# Mutational analysis of a nanobody designed against a Verrucomicrobiaceae plasmid stabilization protein

Target, a plasmid stabilization protein from Verrucomicrobiaceae (possibly a single domain of it): MKVHDVVWTLAVEADVQAIYEDYEQREEGAGDVFYADLLNCVQLLARHPLLGSSLKNRRLRRVLVYNRHFGLFYVPESRGVVLHALIDLRRDPEMLARRLRDL

Starting binder, a 118-residue nanobody: EVQLVESGGGLVQAGGSLRLSCAASGSISDTSLSRWYRQAPGKQRELVASIIFGTYAKYVDSVKGRFTISRDNAENTLYLQMNSLKPEDTAVYYCWDKRFDGGLTDYWGQGTQVTVSS

The two are predicted to dock like this:
């Protein structure tokens, strides 16, 4: 079974940090639960780069993370996947669209 | 296989300071979640501090303001600066690292003794 490279962009790292901090501020340990779920999802993407749904007219793909609360946006490449953003799908659709436009 | 090696423990008088180090073999990932735990004689191991992406740090209430966790990715080393030490800080301190290297894996150090005399 081939395991593909995973590239974490600075943008997605900032997203993860912000979400982790928010969960930990609400309840000690909640960030760890989120983080473990995220890493399991990334492990699946490393083995199955085309698992996510394609976004219309773009190479960008999305998988759902942590009870479908977040969209992990990434681009599959020949040697792996590049993780670009982790966005709360329950937030303002215009804010979401703005983040995706910058990708 | 990743190996974690702690150093910097020892005997210190109350009010003193120590700096613990945890050197990791192999490449360090910016996605590493790192922690210090401690275990006093006859007690369960407890979380002391954690850090993610080298920037977000959390502490147990009893050490807030006195201890600082940090990570030097270039040196592949995790630190715990311990100031204003108290006898109740006496314990074996363990570093812990969770790494993404194709899977989710926890690594533990062997521990370093910290003894704070009154």
């Amino acid at each position: 079974m081939k395991v593909h490279d995973v590239v974490w962009t600075l943008a997605v790292e900032a997203d993860v940090q912000a979400i982790y901090e928010d969960y930990e501020q609400r309840e000690e340990g909640a960030g760890d639960v989120f983080y473990a779920d995220l890493l399991n999802c990334v492990q699946l993407l490393a083995r199955h780069p085309l698992l996510g749904s394609s976004l219309k007219n773009r190479r960008l793909r999305r998988v759902l993370v942590y009870n479908r609360h977040f969209g992990l946006f990434y681009v599959p490449e020949s040697r792996g996947v590049v993780l670009h953003a982790l966005i709360d799908l329950r937030r303002d659709p215009e804010m979401l669209a703005r983040r995706l436009r910058d990708l | 296989e990743v190996q974690l090696v702690e150093s910097g423990g020892g005997l210190v008088q109350a009010g003193g300071s120590l700096r613990l180090s945890c050197a990791a073999s192999g490449s360090i990932s910016d996605t590493s979640l790192s922690r210090w735990y401690r275990q006093a004689p006859g007690k369960q191991r407890e979380l002391v501090a954690s850090i993610i992406f080298g920037t977000y740090a959390k502490y147990v209430d009893s050490v807030k303001g006195r201890f600082t966790i940090s990570r030097d990715n270039a040196e592949n080393t995790l630190y715990l600066q311990m100031n204003s030490l108290k006898p109740e800080d006496t314990a074996v301190y363990y570093c812990w690292d969770k790494r993404f290297d194709g899977g989710l894996t926890d690594y533990w150090g062997q521990g370093t003794q910290v003894t704070v005399s009154s």

The site lay mainly on the target's helices, spanning E13 to E24 and D32 to Q43, with W8 on a strand. It combined aromatic and aliphatic surface (W8, V16, Y20, Y35, L39) with several acidic residues. The starting binder reached it through CDR1 (T31, L33, R35), CDR2 (I52, F53, T55, Y56, K58) and CDR3 (F100, L104). Numbering is sequential along each chain and follows no antibody scheme.

All structures and effects described here were computed, and none has been checked by experiment. Each variant was built on the running best and compared with it, and mutations always refer to the binder.

## I52→T + Y56→W

Predicted affinity fell with I52→T + Y56→W, and the starting design was retained. In CDR2, I52 had rested against target Y20 and Y35, while Y56 covered target Q17, Y20, E21 and E24. The variant could not be placed reliably. Threonine offers less nonpolar surface and tryptophan needs more room, so either may have been responsible.

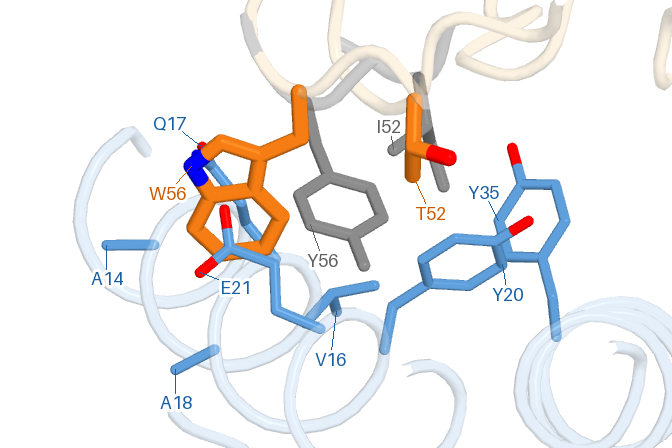
I52→T + Y56→W superposed on the earlier pose near target Q17, Y20, E21 and Y35, with old side chains gray, new ones orange and target residues blue. Only one of the repeated predictions is pictured each time, with dashes for its possible hydrogen bonds; a bond that most other predictions lack is treated as absent in the text.

## L104→V

L104→V raised predicted affinity and gave a new running best. Both leucine and valine at this CDR3 position touched target L39, so the contacts did not explain the gain. The shorter side chain may have fitted more easily while remaining hydrophobic.

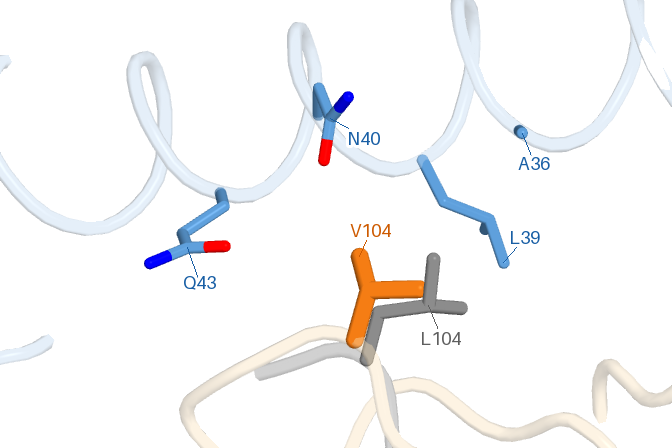
L104→V beside target A36, L39, N40 and Q43.

## L33→D

With L33→D, predicted affinity fell, and the mutation was discarded. Binder L33 had lain against the ring of target Y35, whereas the aspartate variant had no dependable pose. A carboxylate is costly to bury against an aromatic ring, and nearby target D32 may have repelled it.

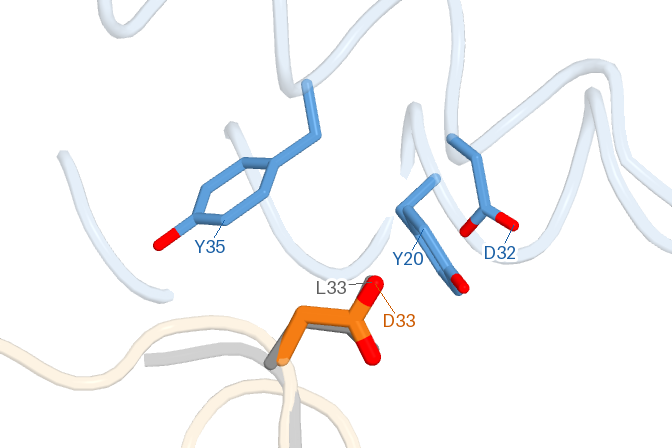
L33→D overlaid on the earlier pose, with target Y20, D32 and Y35.

## F100→Y

Predicted affinity rose with F100→Y, which was carried forward. The tyrosine kept this CDR3 position's contacts with target V42, Q43 and A46 and added V6. Binder F53, K98 and V104 also gained contacts, with target Y35, A36 and Q43 respectively. The added hydroxyl formed no evident hydrogen bond, so the benefit may have come from a better seating of the loops.

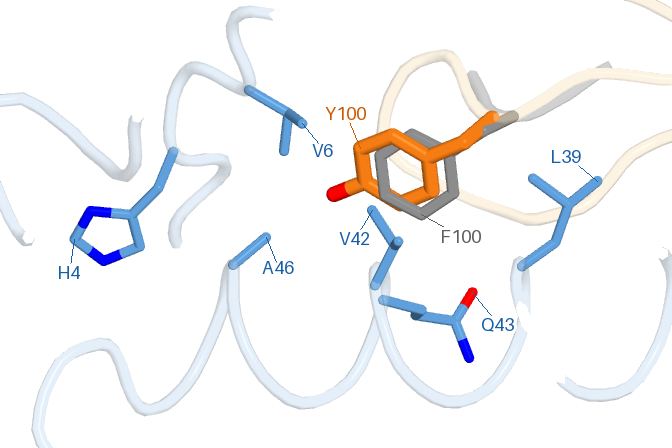
F100→Y among target V6, L39, V42, Q43 and A46.

## T31→E + Y56→Q

The pair T31→E + Y56→Q raised predicted affinity and joined the running best. Binder T31 had hydrogen-bonded to target W8 and, through a backbone bond, to Y35. Glutamate lost both bonds and sat against the like-charged target E13. Binder Q56 kept target Q17 and E21 but gave up Y20. These apparently unfavorable changes did not account for the gain.

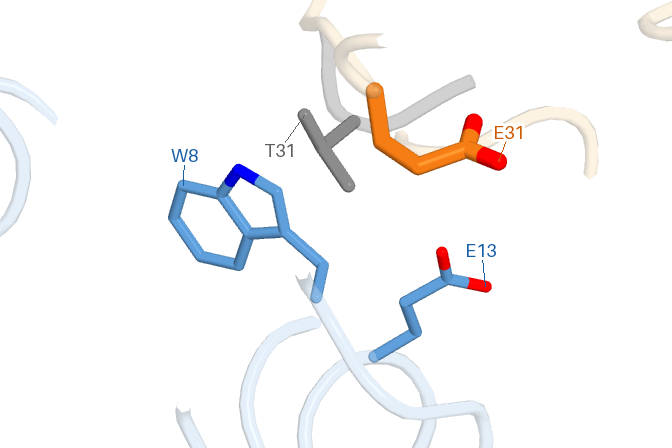
T31→E beside target W8 and E13.

## G54→K

G54→K lowered predicted affinity and was set aside. Neither residue at this CDR2 position made lasting contact with the target, yet binder E31 left target E13 and binder L33 lost its backbone hydrogen bond to target Y35. The effect was probably indirect.

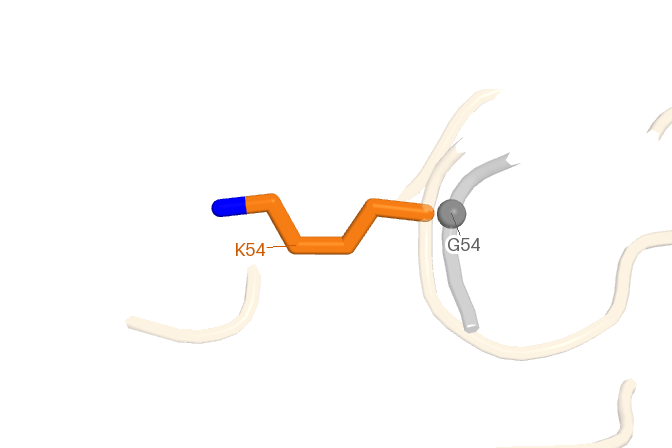
G54→K, with no target residue near enough to be drawn.

## S32→N + Q56→F

Predicted affinity fell sharply with S32→N + Q56→F, leaving the running best unchanged. Binder position 32 only grazed target Y35 before and after. Binder F56 met target E13 and Q17, where glutamine had met Q17 and E21, and the backbone bond from binder L33 to target Y35 disappeared. The ring may have settled poorly, although the two mutations were not separated.

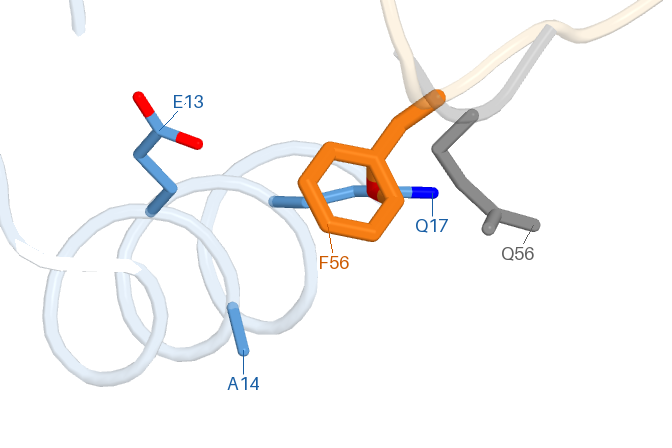
Q56→F near target E13, A14 and Q17, with the old binder superposed on the new pose.

## I52→L + K98→M

The variant I52→L + K98→M showed a fall in predicted affinity and was not kept. Binder L52 held target Y20 and Y35 but lost Q17. In CDR3, K98 had lain along target Y35, A36 and L39, with a backbone hydrogen bond to Y35. Methionine retained only the nonpolar contact with Y35, and this thinner coverage may have contributed.

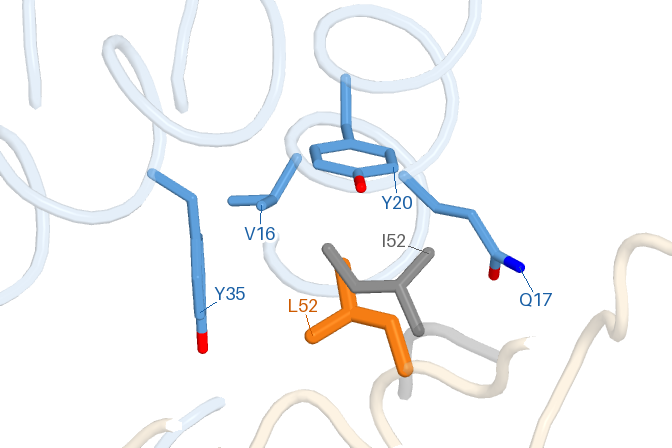
I52→L beside target V16, Q17, Y20 and Y35.

## L33→R + F53→L + K98→L + V104→Y

A large fall in predicted affinity followed L33→R + F53→L + K98→L + V104→Y, and all four were dropped. Every original residue had touched target Y35 or L39, and binder F53 had also covered target W8, E13 and V16. No credible pose emerged. Altering charge, shape and size across all three loops probably disrupted the fit, but no single mutation could be blamed.

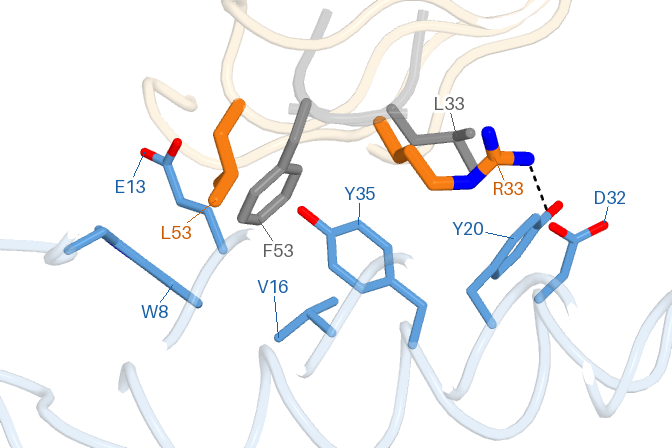
F53→L and L33→R with target W8, E13, V16, Y20, D32 and Y35.

## K98→M

On its own, K98→M lowered predicted affinity steeply and was rejected. Methionine touched target Y35 and A36 but lost L39 and the backbone hydrogen bond to Y35. The pose shifted, and binder L33 lost its own backbone bond to that tyrosine. Because the side chains are similar in length, lysine's charge may have mattered near acidic target D32, although no salt bridge was seen.

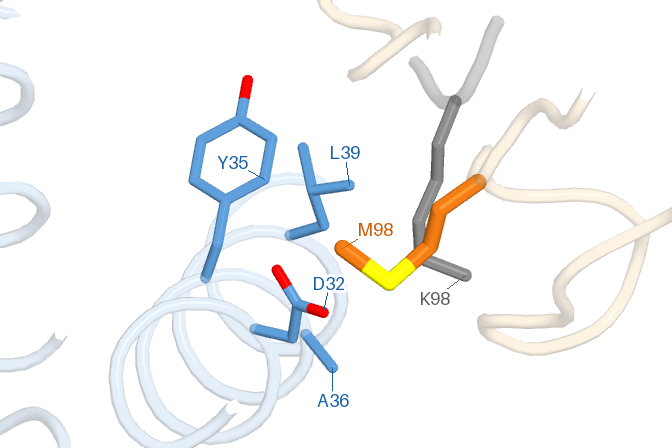
K98→M beside target D32, Y35, A36 and L39.

## S32→N + I52→L + Q56→F + A57→I

Predicted affinity rose with S32→N + I52→L + Q56→F + A57→I, and this variant became the running best. In a shifted pose, binder F56 spanned target Q17, Y20 and E21, while L52 kept only target Y35. Binder N32 and I57 made no persistent target contact. Binder E31 moved away from target E13, reaching L39 and forming a backbone hydrogen bond with Y35.

Relief of charge repulsion and renewed contact between position 56 and target Y20 plausibly helped. Since S32→N + Q56→F had fared badly before, their effect evidently depended on I52→L, A57→I or both.

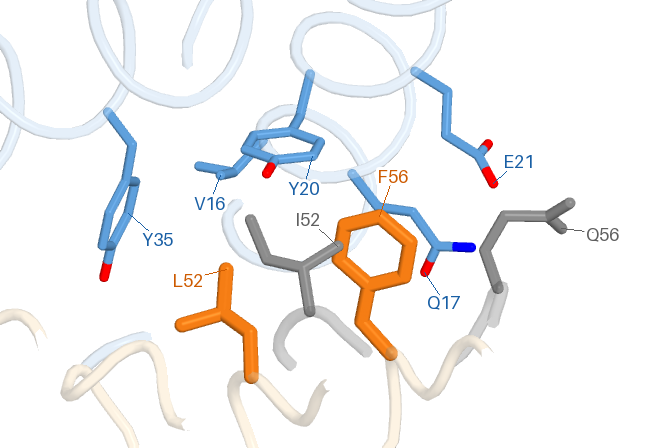
I52→L and Q56→F with target V16, Q17, Y20, E21 and Y35.

## K98→V + Y100→V

K98→V + Y100→V caused a steep fall in predicted affinity and was not adopted. Binder V98 contacted target Y35 and L39, where lysine now only skimmed the surface. Binder V100 touched target L39 and Q43 but could not replace the tyrosine's hydrogen bond to target R47. The pose moved, and binder E31 lost target W8, Y35 and L39. The new nonpolar contacts apparently failed to offset these losses.

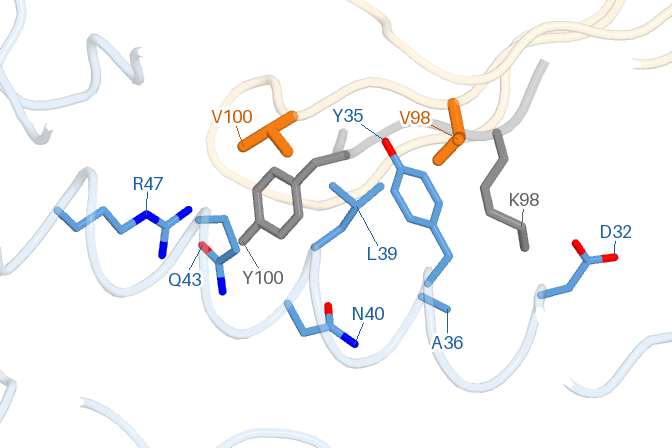
K98→V and Y100→V near target Y35, L39, Q43 and R47.

## E31→R + R35→N

With E31→R + R35→N, predicted affinity fell markedly, and the running best stood. Binder E31 had contacted target W8, Y35 and L39. Binder R35 had formed a salt bridge with target D32 and a hydrogen bond with target Y20. The variant's placement was uncertain. Short, neutral asparagine cannot make that salt bridge, though the charge reversal at 31 may also have hurt.

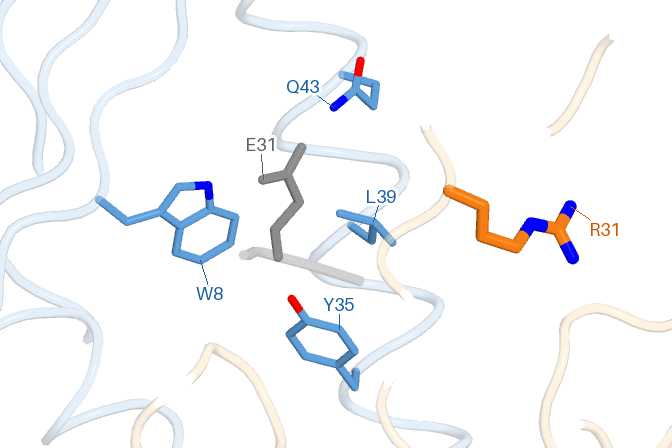
E31→R superposed on the earlier pose, near target W8, Y35, L39 and Q43.

## F53→G + V104→L

Predicted affinity fell heavily with F53→G + V104→L, so neither was retained. Binder F53 had covered target W8, E13 and V16, and V104 had met target A36, L39 and N40. No reliable complex was obtained. Removing the ring probably left a gap, while leucine at 104 had already proved less favorable than valine.

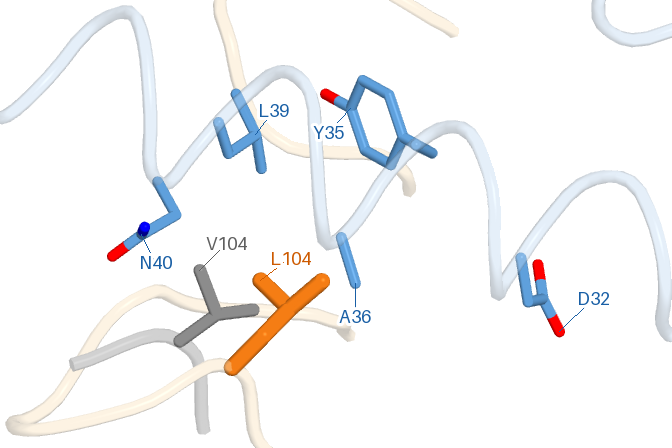
V104→L beside target A36, L39 and N40.

## F53→D + F56→M

The combination F53→D + F56→M also produced a large fall in predicted affinity and was discarded. It removed both CDR2 rings, which together had covered target W8, E13, V16, Q17, Y20 and E21, and yielded no trustworthy pose. Aspartate at 53 would plausibly both forfeit hydrophobic contact and repel target E13.

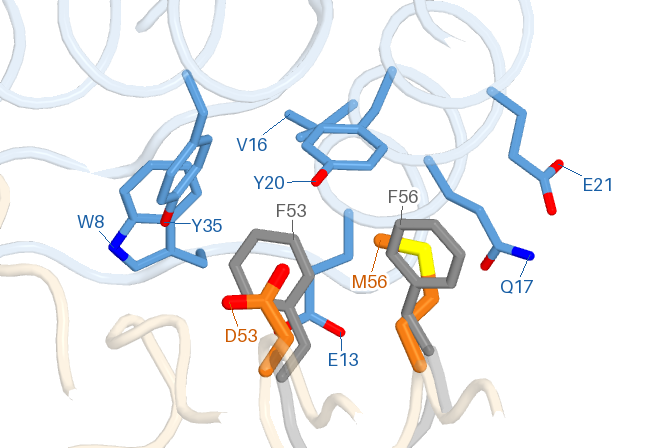
F53→D + F56→M overlaid on the earlier pose, with target W8, E13, V16, Q17, Y20 and E21.

## S34→M + G54→K

S34→M + G54→K raised predicted affinity, and both were carried forward. Neither position engaged the target consistently before or after. Binder E31 gained a hydrogen bond to target W8, and Y100 took up the contact with target N40 that V104 lost, although binder D30 approached like-charged target E13. The gain was presumably indirect. G54→K had been unfavorable alone, so methionine or the altered background may have made the difference.

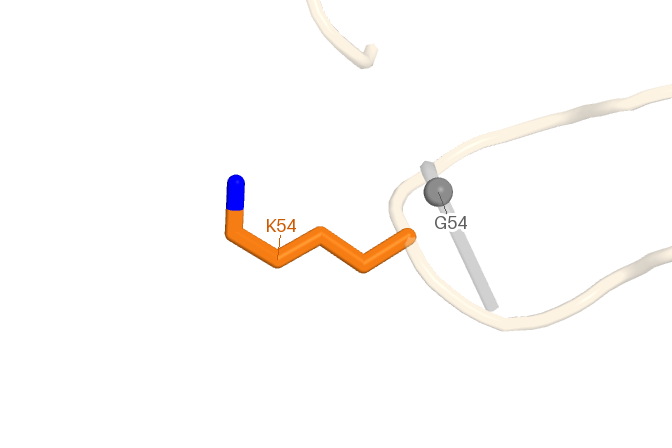
G54→K, with no target residue within drawing range.

## L33→V + V104→A

Predicted affinity fell sharply when L33→V + V104→A was introduced, and the pair was dropped. Binder V33 still touched target Y35, but A104 lost valine's contact with target A36. Binder Y100 exchanged target N40 and Q43 for Y35, A36 and L39. Trimming two hydrophobic side chains may have left space that drew the tyrosine out of position.

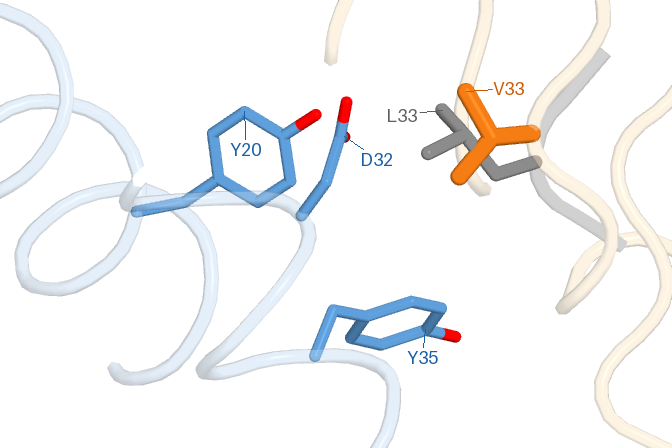
L33→V beside target Y20, D32 and Y35.

## F56→M + Y100→T

The mutations F56→M + Y100→T lowered predicted affinity and were not kept. Binder M56 held target Q17 and Y20 but lost E21. Binder T100 touched target L39 and Q43 while losing N40 and the hydrogen bond to R47, probably because its hydroxyl lacks tyrosine's reach. Binder E31 also lost its hydrogen bond to target W8.

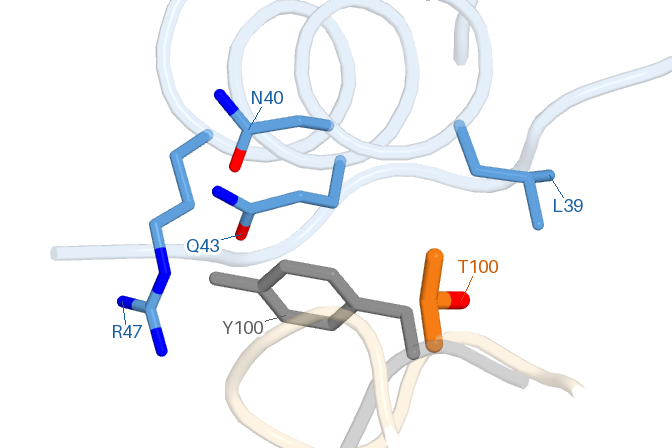
Y100→T with target L39, N40, Q43 and R47.

## F56→S + R99→Y

A pronounced fall in predicted affinity accompanied F56→S + R99→Y, and the running best was unchanged. Binder S56 reached only target Q17, leaving Y20 and E21 uncovered. Binder R99 had merely brushed target L39, and tyrosine there made no stable contact. The hydrogen bond from binder Y100 to target R47 also vanished. The smaller footprint at 56 and a disturbed CDR3 could both have contributed.

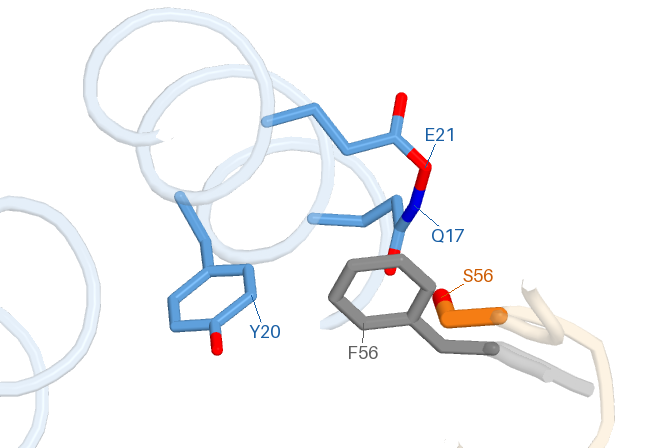
F56→S beside target Q17, Y20 and E21.

## The final design and the preferences of the site

The best design overall was the variant that added S34→M + G54→K: EVQLVESGGGLVQAGGSLRLSCAASGSISDENLMRWYRQAPGKQRELVASILFKTFIKYVDSVKGRFTISRDNAENTLYLQMNSLKPEDTAVYYCWDKRYDGGVTDYWGQGTQVTVSS

Relative to the start, it carried T31→E + S32→N + S34→M + I52→L + G54→K + Y56→F + A57→I + F100→Y + L104→V. Its predicted affinity was far higher, and its interface was modelled with confidence.

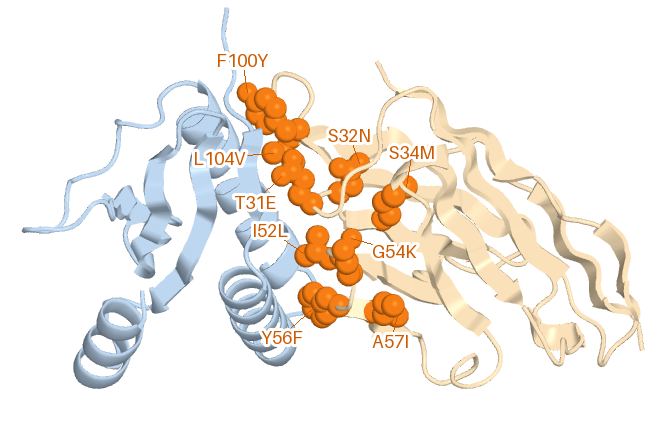
The final complex, with the target pale blue, the binder pale orange and side chains that differ from the start as orange spheres.

The predictions favored a hydrophobic center, with binder L33 and L52 against target Y35 and a compact valine at 104 against target A36. Aromatic residues flanked it: binder F53 over target W8, E13 and V16, F56 along target Q17, Y20 and E21, and Y100 against target N40 and Q43. The polar anchors were binder R35, paired with target D32 and Y20, binder E31, hydrogen-bonded to target W8, Y35 and Q43, and the bond from Y100 to target R47. Lysine was preferred at binder position 98, despite little direct contact in the final pose.

The predictions disfavored aspartate at binder position 33 and methionine at 98. Less certainly, because other mutations accompanied them, they also disfavored losing the ring at 53, replacing R35, placing small residues at 56 or 100, and shrinking 104 to alanine. Positions away from the target surface appeared to matter as well, and a mutation that lowered predicted affinity in one background could belong to a favored combination in another.